Nanobody variants against the cyclin-dependent kinases regulatory subunit

The starting design was a 125-residue nanobody (VHH), modelled against a eukaryotic cyclin-dependent kinases regulatory subunit.

Target sequence: MPSAPHYSSKYYDDKYEYRHVILPSEISSLIPRDVLLTEDECRKLGIRQSDGWEHYANHKPEPHILLFRRPHSGIPNDVDYL

Starting nanobody: DVQLVESGGGLVQPGGSLRLSCAASGFTSSLSIMGWFRQAPGKEREFIGAIILILDSAYYAVSEKGRFTISRDNSKNTLYLQMNSLRPEDTAVYYCAARGFFYSDLAEPESFGYWGQGTLVTVSS

Predicted structure:
Amino acid sequence: MPSAPHYSSKYYDDKYEYRHVILPSEISSLIPRDVLLTEDECRKLGIRQSDGWEHYANHKPEPHILLFRRPHSGIPNDVDYL
Amino acid sequence: DVQLVESGGGLVQPGGSLRLSCAASGFTSSLSIMGWFRQAPGKEREFIGAIILILDSAYYAVSEKGRFTISRDNSKNTLYLQMNSLRPEDTAVYYCAARGFFYSDLAEPESFGYWGQGTLVTVSS
């Protein structure tokens, strides 16, 4: 049984690239469901992402799903567009 | 099996400063969050802020205006509340509170299973 976070593929709008990260229950029980984390705090929880990802929201129905975004310089041809 | 004891309350003049301490003892490894609440006479208990222990990061009530700072000394299991620029409206009983691993919002007092007995802070000229 993996206890590591699960990472979505990226999706885009005209300003940001996005992804979401699904926390296992062992990790999500440590954090209030209404708190947004800094980049460093995410790394302390074992969320492994490149630099610049902002935790901007929790998914309201399932708050163990963390929503991330960062600015992009272009949209690759074969990815989802918002 | 966790005990919380506040100290450092007292009488202070407006504009003054005070540092409250909360010593935790017992099975403190079961705790995930420690924080501060206060209750003024005739009012509901008010969340001030908390530290999420695994992150070692303080989080404050939206209404908090930056006069209070929460910190801790992990080696001593002690939580602090530094209060500056105190006003008569800050007069209240201040409570240390803590909780284990419980999936809830940060500021919900019902999610905190451990409470100190409180320390009175009076701000008066």

Residues are numbered sequentially along each chain, without an antibody scheme. The nanobody's CDR2 lay across the target's hydrophobic Leu30, Ile31, Pro32, Val35 and Leu45, and hydrogen-bonded to Glu41. CDR1 touched target Pro32, while CDR3 followed the target from Ser28 to Val35, formed two salt bridges with Arg33 and reached the loop carrying Pro63 and His64. All structures and effects described here were computed, not measured.

Round 1. The substitution I54V shortened a CDR2 side chain that rested on target Leu30 and Leu45. Here is what I54V did to this binder: it kept predicted affinity about the same. Val54 still touched Leu30 but no longer reached Leu45, which suggested that the lost contact mattered little. The starting design remained the running best.

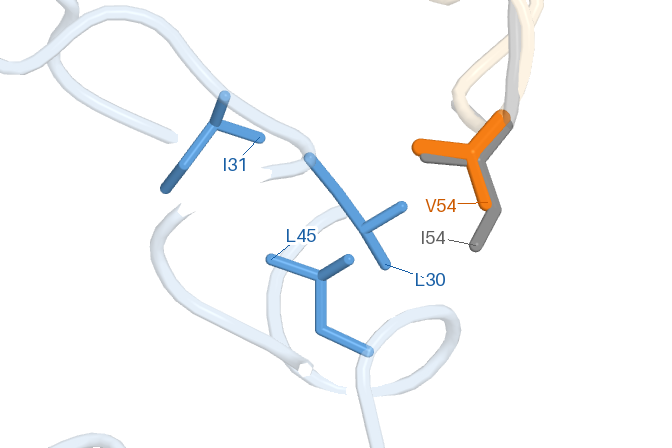
I54V beside target Leu30, Ile31 and Leu45, with the old side chain in gray, the new one in orange and target residues in blue. Throughout, dashed lines are the polar contacts of just the one model drawn; some don't hold up in repeat predictions, and the text doesn't count them.

Round 2. S57T added a methyl group to the CDR2 serine that hydrogen-bonded to target Glu41. The S57T form was predicted to grip the target less tightly and was set aside. It could not be placed reliably on the target, so it is only an inference that the branched side chain hindered the hydroxyl's approach to Glu41.

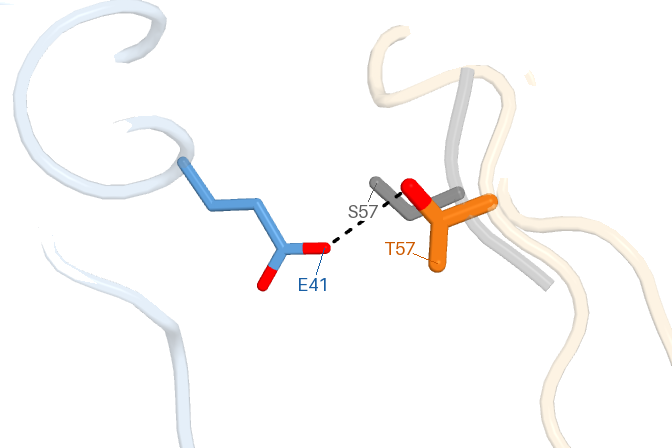
S57T beside target Glu41.

Round 3. F101Y put a hydroxyl on the CDR3 ring that lay against target Leu30. What F101Y did, basically, was leave modelled binding as it was, and it was not kept. Tyr101 made the same contact, so the hydroxyl apparently added nothing useful.

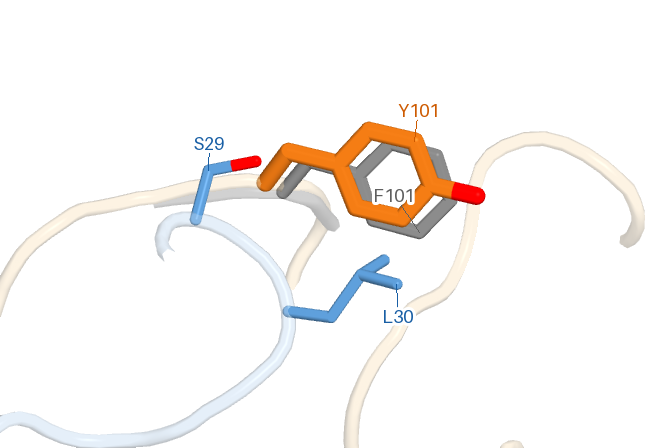
F101Y beside target Ser29 and Leu30.

Round 4. I52N and Y103R were made together. Ile52 in CDR2 had touched target Pro32 and Val35, while Tyr103 in CDR3 had met target Ser28, Arg33 and Pro63 and hydrogen-bonded to the backbone of His64. The predicted effect on binding, judged against the running best, was a reduction, and the pair was dropped. No dependable structure emerged. A polar amide on a hydrophobic patch or a positive charge near Arg33 could each have been responsible.

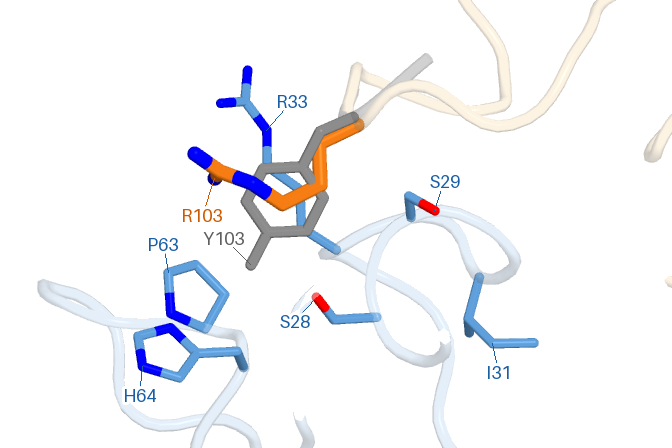
Y103R laid onto the earlier design's pose, near target Ser28, Arg33, Pro63 and His64.

Round 5. F101P exchanged the aromatic ring on target Leu30 for proline. This substitution raised predicted affinity greatly, and the variant became the running best. Pro101 sat against both Ser29 and Leu30 of the target. Proline restricts the backbone, and it may have held CDR3 in a shape that fitted this helix more closely than phenylalanine or tyrosine allowed.

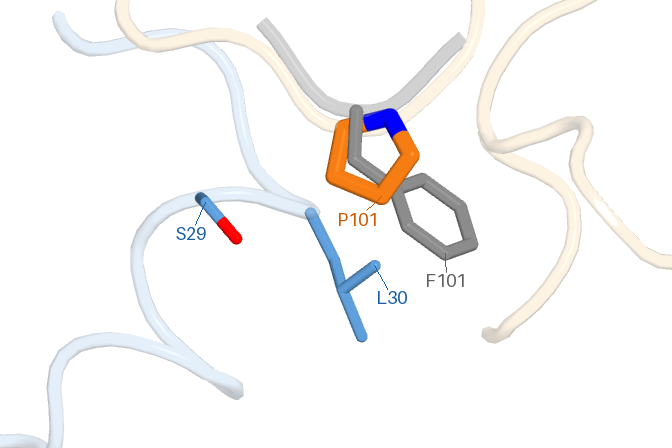
F101P beside target Ser29 and Leu30.

Round 6. D105E lengthened an acidic CDR3 residue that formed a salt bridge with target Arg33 and lay against the similarly charged Asp34. The D105E form was expected to grip about as tightly and was not adopted. Glu105 stayed near Asp34 but lost contact with Arg33, and the binder's Glu108 lost its bridge to Arg33 too. These salt bridges therefore seemed to contribute little.

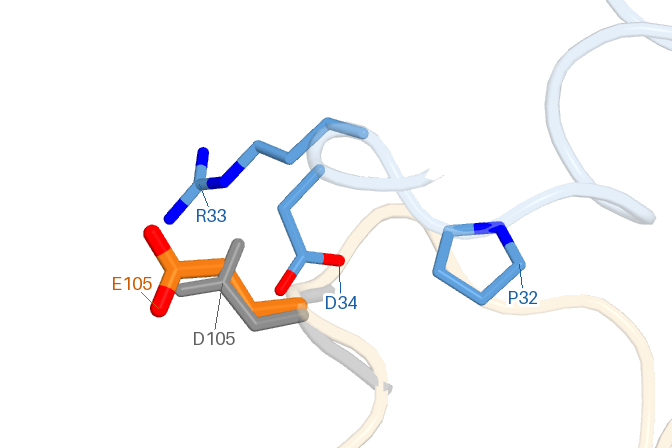
D105E beside target Pro32, Arg33 and Asp34.

Round 7. P101Q and Y103E replaced the proline on target Ser29 and Leu30 and the tyrosine, which in the running best touched only target Ser28. What the pair did was reduce computed binding, so neither was kept. Gln101 touched only Leu30, while Glu103 hydrogen-bonded to Ser28 and met Ser29. The binder's Asp105 also stopped resting against target Arg33. Losing proline's rigidity was a plausible cause, though the two substitutions could not be separated.

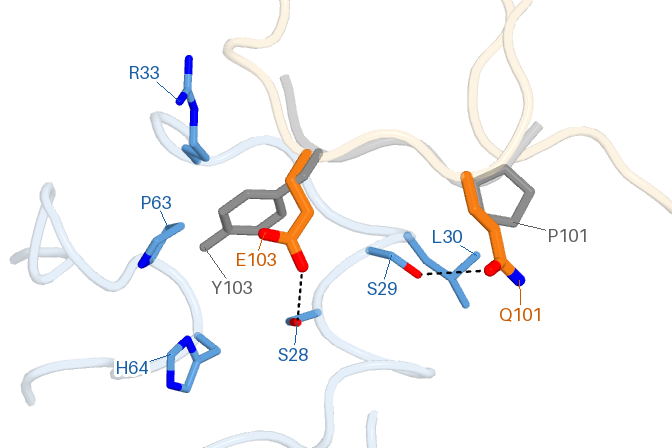
P101Q and Y103E near target Ser28, Ser29, Leu30 and Arg33.

Round 8. I52F placed an aromatic ring where isoleucine had fitted against target Pro32 and Val35. The effect on predicted binding was a large reduction, and Ile52 stayed. The variant had no trustworthy placement. The wider, rigid ring may have been too bulky for this spot.

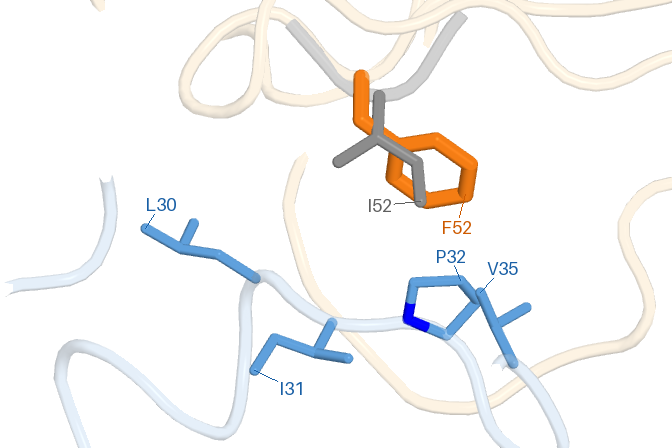
I52F among target Leu30, Ile31, Pro32 and Val35.

Round 9. Y103L and D105P changed the tyrosine on target Ser28 and the aspartate beside target Arg33 and Asp34. Together they raised predicted affinity, and both entered the running best. Leu103 contacted target Arg33, Pro63 and His64, and Pro105 leaned on Arg33. The binder's Ile52 traded target Val35 for Ile31, and both salt bridges to Arg33 disappeared. Nonpolar packing around the arginine, or removal of a negative charge beside Asp34, could have explained the gain, but this round isolated neither substitution.

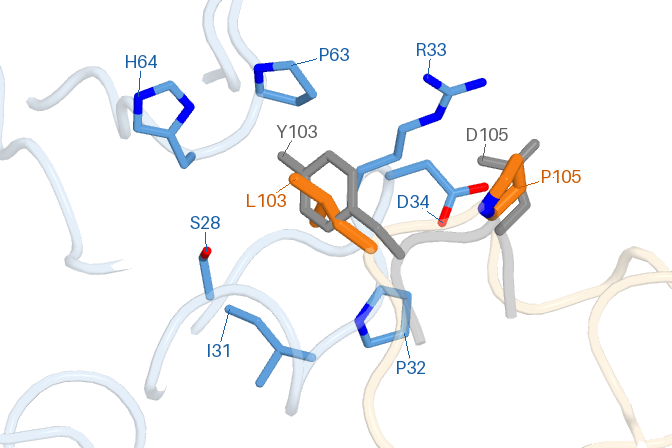
Y103L and D105P near target Arg33, Asp34, Pro63 and His64.

Round 10. S32W put tryptophan in place of a small CDR1 serine that touched target Leu30. The S32W form was predicted to hold the target far less tightly and was discarded. Its position on the target was uncertain, but such a large side chain probably lacked room beside Leu30.

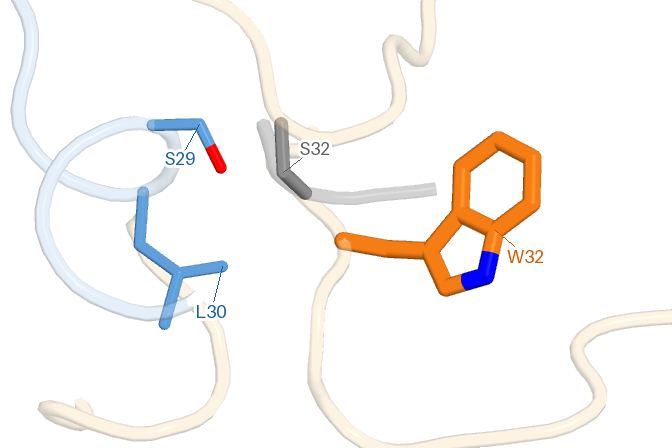
S32W beside target Ser29 and Leu30.

Round 11. Y59L replaced the CDR2 tyrosine that lay on target Val35 and hydrogen-bonded to Glu41. What Y59L did was cut modelled binding sharply, leaving the running best unchanged. No reliable contacts could be read. Leucine's side chain cannot form hydrogen bonds, and a purely nonpolar group may have been a poor neighbour for the charged Glu41.

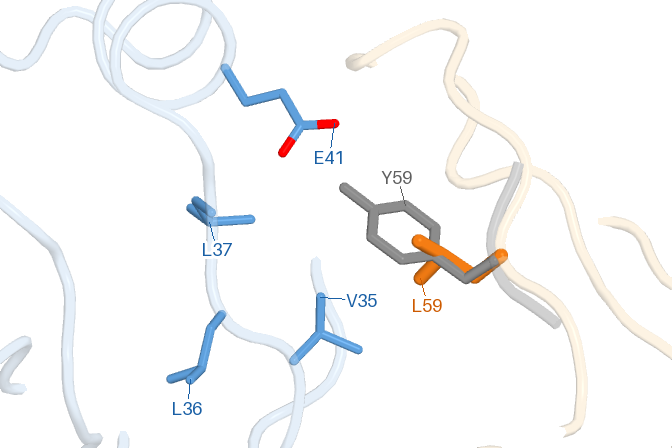
Y59L laid onto the earlier design's pose, near target Val35, Leu37 and Glu41.

Round 12. L103G removed the side chain that contacted target Arg33, Pro63 and His64. Judged against the running best, the computed effect on binding was a reduction, so Leu103 was retained. Gly103 made backbone hydrogen bonds with target Ser29 and Arg33, but the binder's Ser104 lost its own backbone bond to Arg33, and Ile52 shifted from target Ile31 to Val35. The new bonds apparently did not make up for leucine's packing.

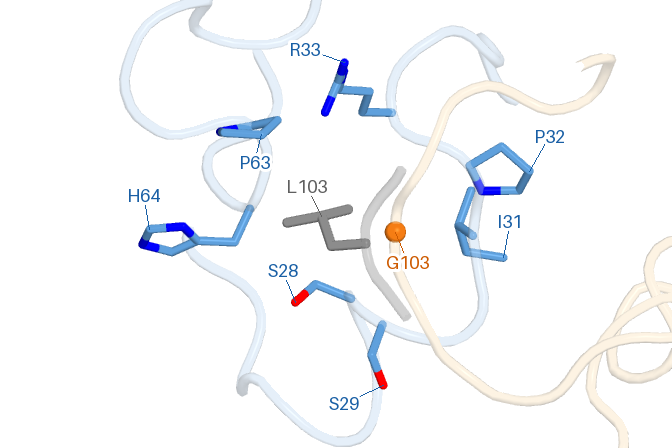
L103G near target Ser29, Arg33, Pro63 and His64.

Round 13. Y59N put a small amide in place of the tyrosine that contacted target Val35 and Glu41. It raised the binder's predicted affinity and was carried forward. Asn59 only grazed Val35 and made no hydrogen bond to Glu41, while the binder's Leu55 gained packing against target Lys44 and Leu103 reached target Ser28. The tyrosine's bond was evidently dispensable. A small polar residue may have let the loops settle without leaving a greasy group exposed, as leucine might have done, although its own contacts did not explain the gain.

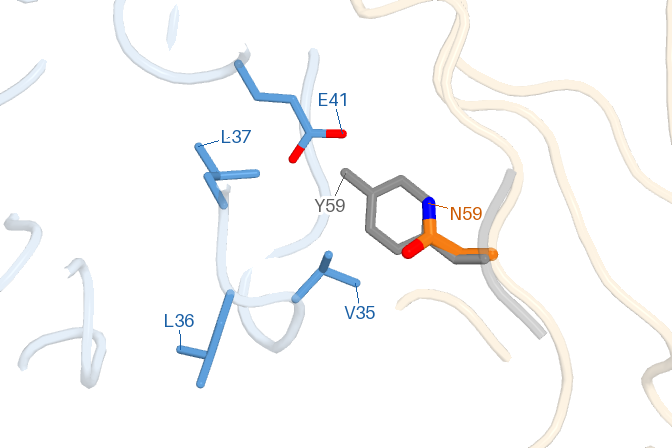
Y59N near target Val35, Leu37 and Glu41.

Round 14. L103Y restored tyrosine where leucine touched target Ser28, Arg33, Pro63 and His64. The L103Y form was predicted to grip much less tightly and was not kept. Tyr103 hydrogen-bonded to Ser28 and still touched His64, but lost Arg33 and Pro63, and the binder's Ile52 again moved from target Ile31 to Val35. Leucine seemed to fit better between the two target loops, which supported a role for Y103L in round 9.

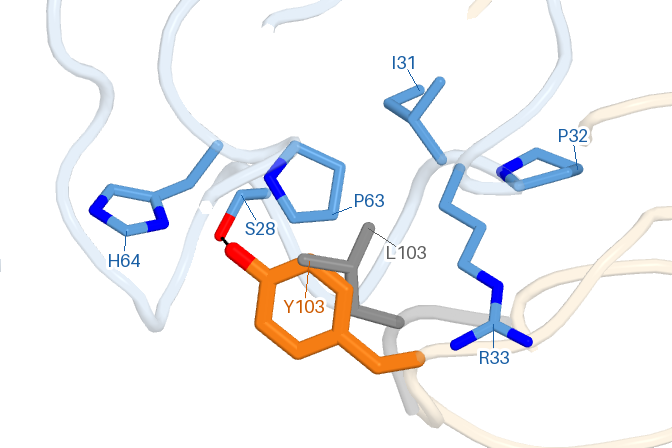
L103Y near target Ser28, Arg33, Pro63 and His64.

Round 15. I33V trimmed the CDR1 residue on target Pro32, and N59I replaced the asparagine that brushed target Val35. Their joint effect was to reduce expected binding steeply, and both were dropped. The complex could not be modelled with confidence. Ile59 echoed the nonpolar Leu59 of round 11, but looser packing on Pro32 could also have contributed.

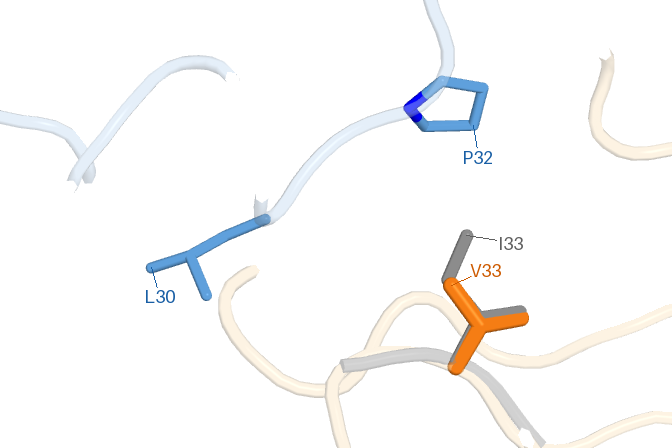
I33V laid onto the earlier design's pose, beside target Leu30 and Pro32.

Round 16. S104W and P105N altered two CDR3 neighbours: the serine shared a backbone hydrogen bond with target Arg33, and the proline rested on that same residue. The predicted effect, relative to the running best, was a large loss of binding, and neither was retained. No convincing pose was found. Tryptophan's bulk or the loss of proline's constraint may have disturbed the backbone pairing.

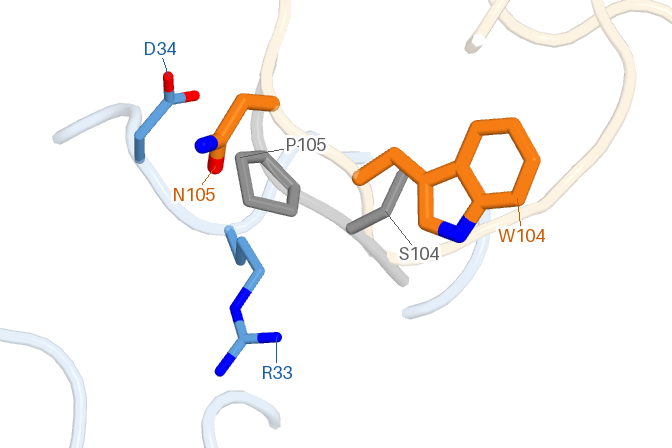
S104W and P105N beside target Arg33 and Asp34.

Round 17. L55N introduced an amide at the CDR2 leucine that nestled among target Ile31, Glu41, Lys44 and Leu45, with a backbone hydrogen bond to Lys44. It lowered predicted affinity greatly, so Leu55 stayed. The new contacts were uncertain, but asparagine was probably too polar for a site lined by Ile31, Leu45 and the carbon stems of the two charged residues.

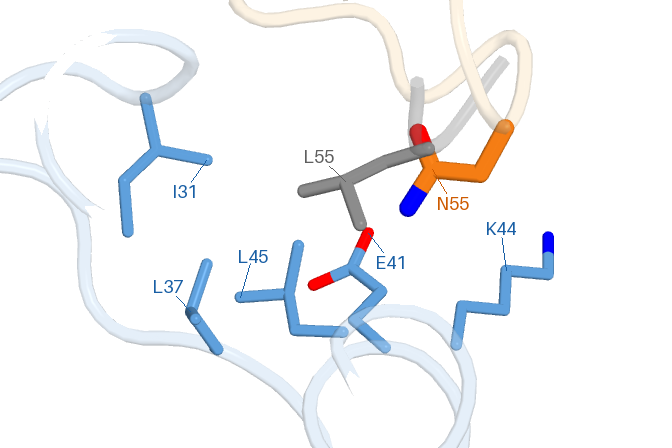
L55N laid onto the earlier design's pose, among target Ile31, Glu41, Lys44 and Leu45.

Round 18. P105R put a long, positive side chain where proline leaned on target Arg33. The P105R form was computed to grip about as tightly, and Pro105 was kept. Arg105 touched Arg33 and formed a salt bridge with target Asp34. The binder's Ile52 and Asn59 gained packing on target Val35, while Ile52 lost target Ile31 and Leu103 lost target Ser28. As in round 6, charge pairing here seemed to bring little net benefit.

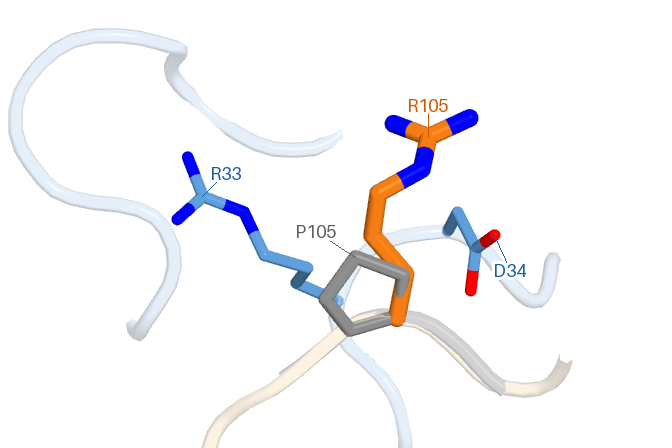
P105R beside target Arg33 and Asp34.

The best design overall was that of round 13, carrying Y59N, F101P, Y103L and D105P. It was predicted to bind far better than the starting design, and its interface was modelled with moderate confidence.

Final nanobody: DVQLVESGGGLVQPGGSLRLSCAASGFTSSLSIMGWFRQAPGKEREFIGAIILILDSANYAVSEKGRFTISRDNSKNTLYLQMNSLRPEDTAVYYCAARGPFLSPLAEPESFGYWGQGTLVTVSS

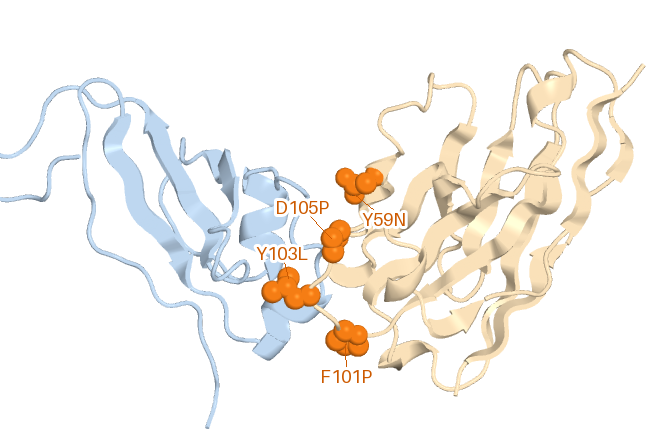
The final complex, with the target in pale blue, the binder in pale orange and side chains that differ from the start as orange spheres.

Against this target, the predictions favored compact hydrophobic side chains over the patch formed by Leu30, Ile31, Pro32, Val35 and Leu45. The binder covered it with Ile33, Ile52, Ile54, Leu55 and Leu106, and valine served about equally well at position 54. In CDR3 they favored proline at 101, against target Ser29 and Leu30, and leucine at 103, between target Arg33 and the Pro63 loop. Hydrogen bonds from the backbones of binder Phe102, Ser104 and Leu106 tied CDR3 to target Ser29, Arg33 and Asp34. Small polar residues were preferred at binder positions 32, 57 and 59, with Ser57 bonding to target Glu41, while position 105 accepted either proline or arginine.

In the binder, the predictions disfavored large aromatic side chains at 32, 52 and 103, glycine at 103, asparagine at 55, threonine at 57 and nonpolar leucine at 59. Overall, they appeared to reward close fit more than salt bridges to the target's Arg33 and Asp34.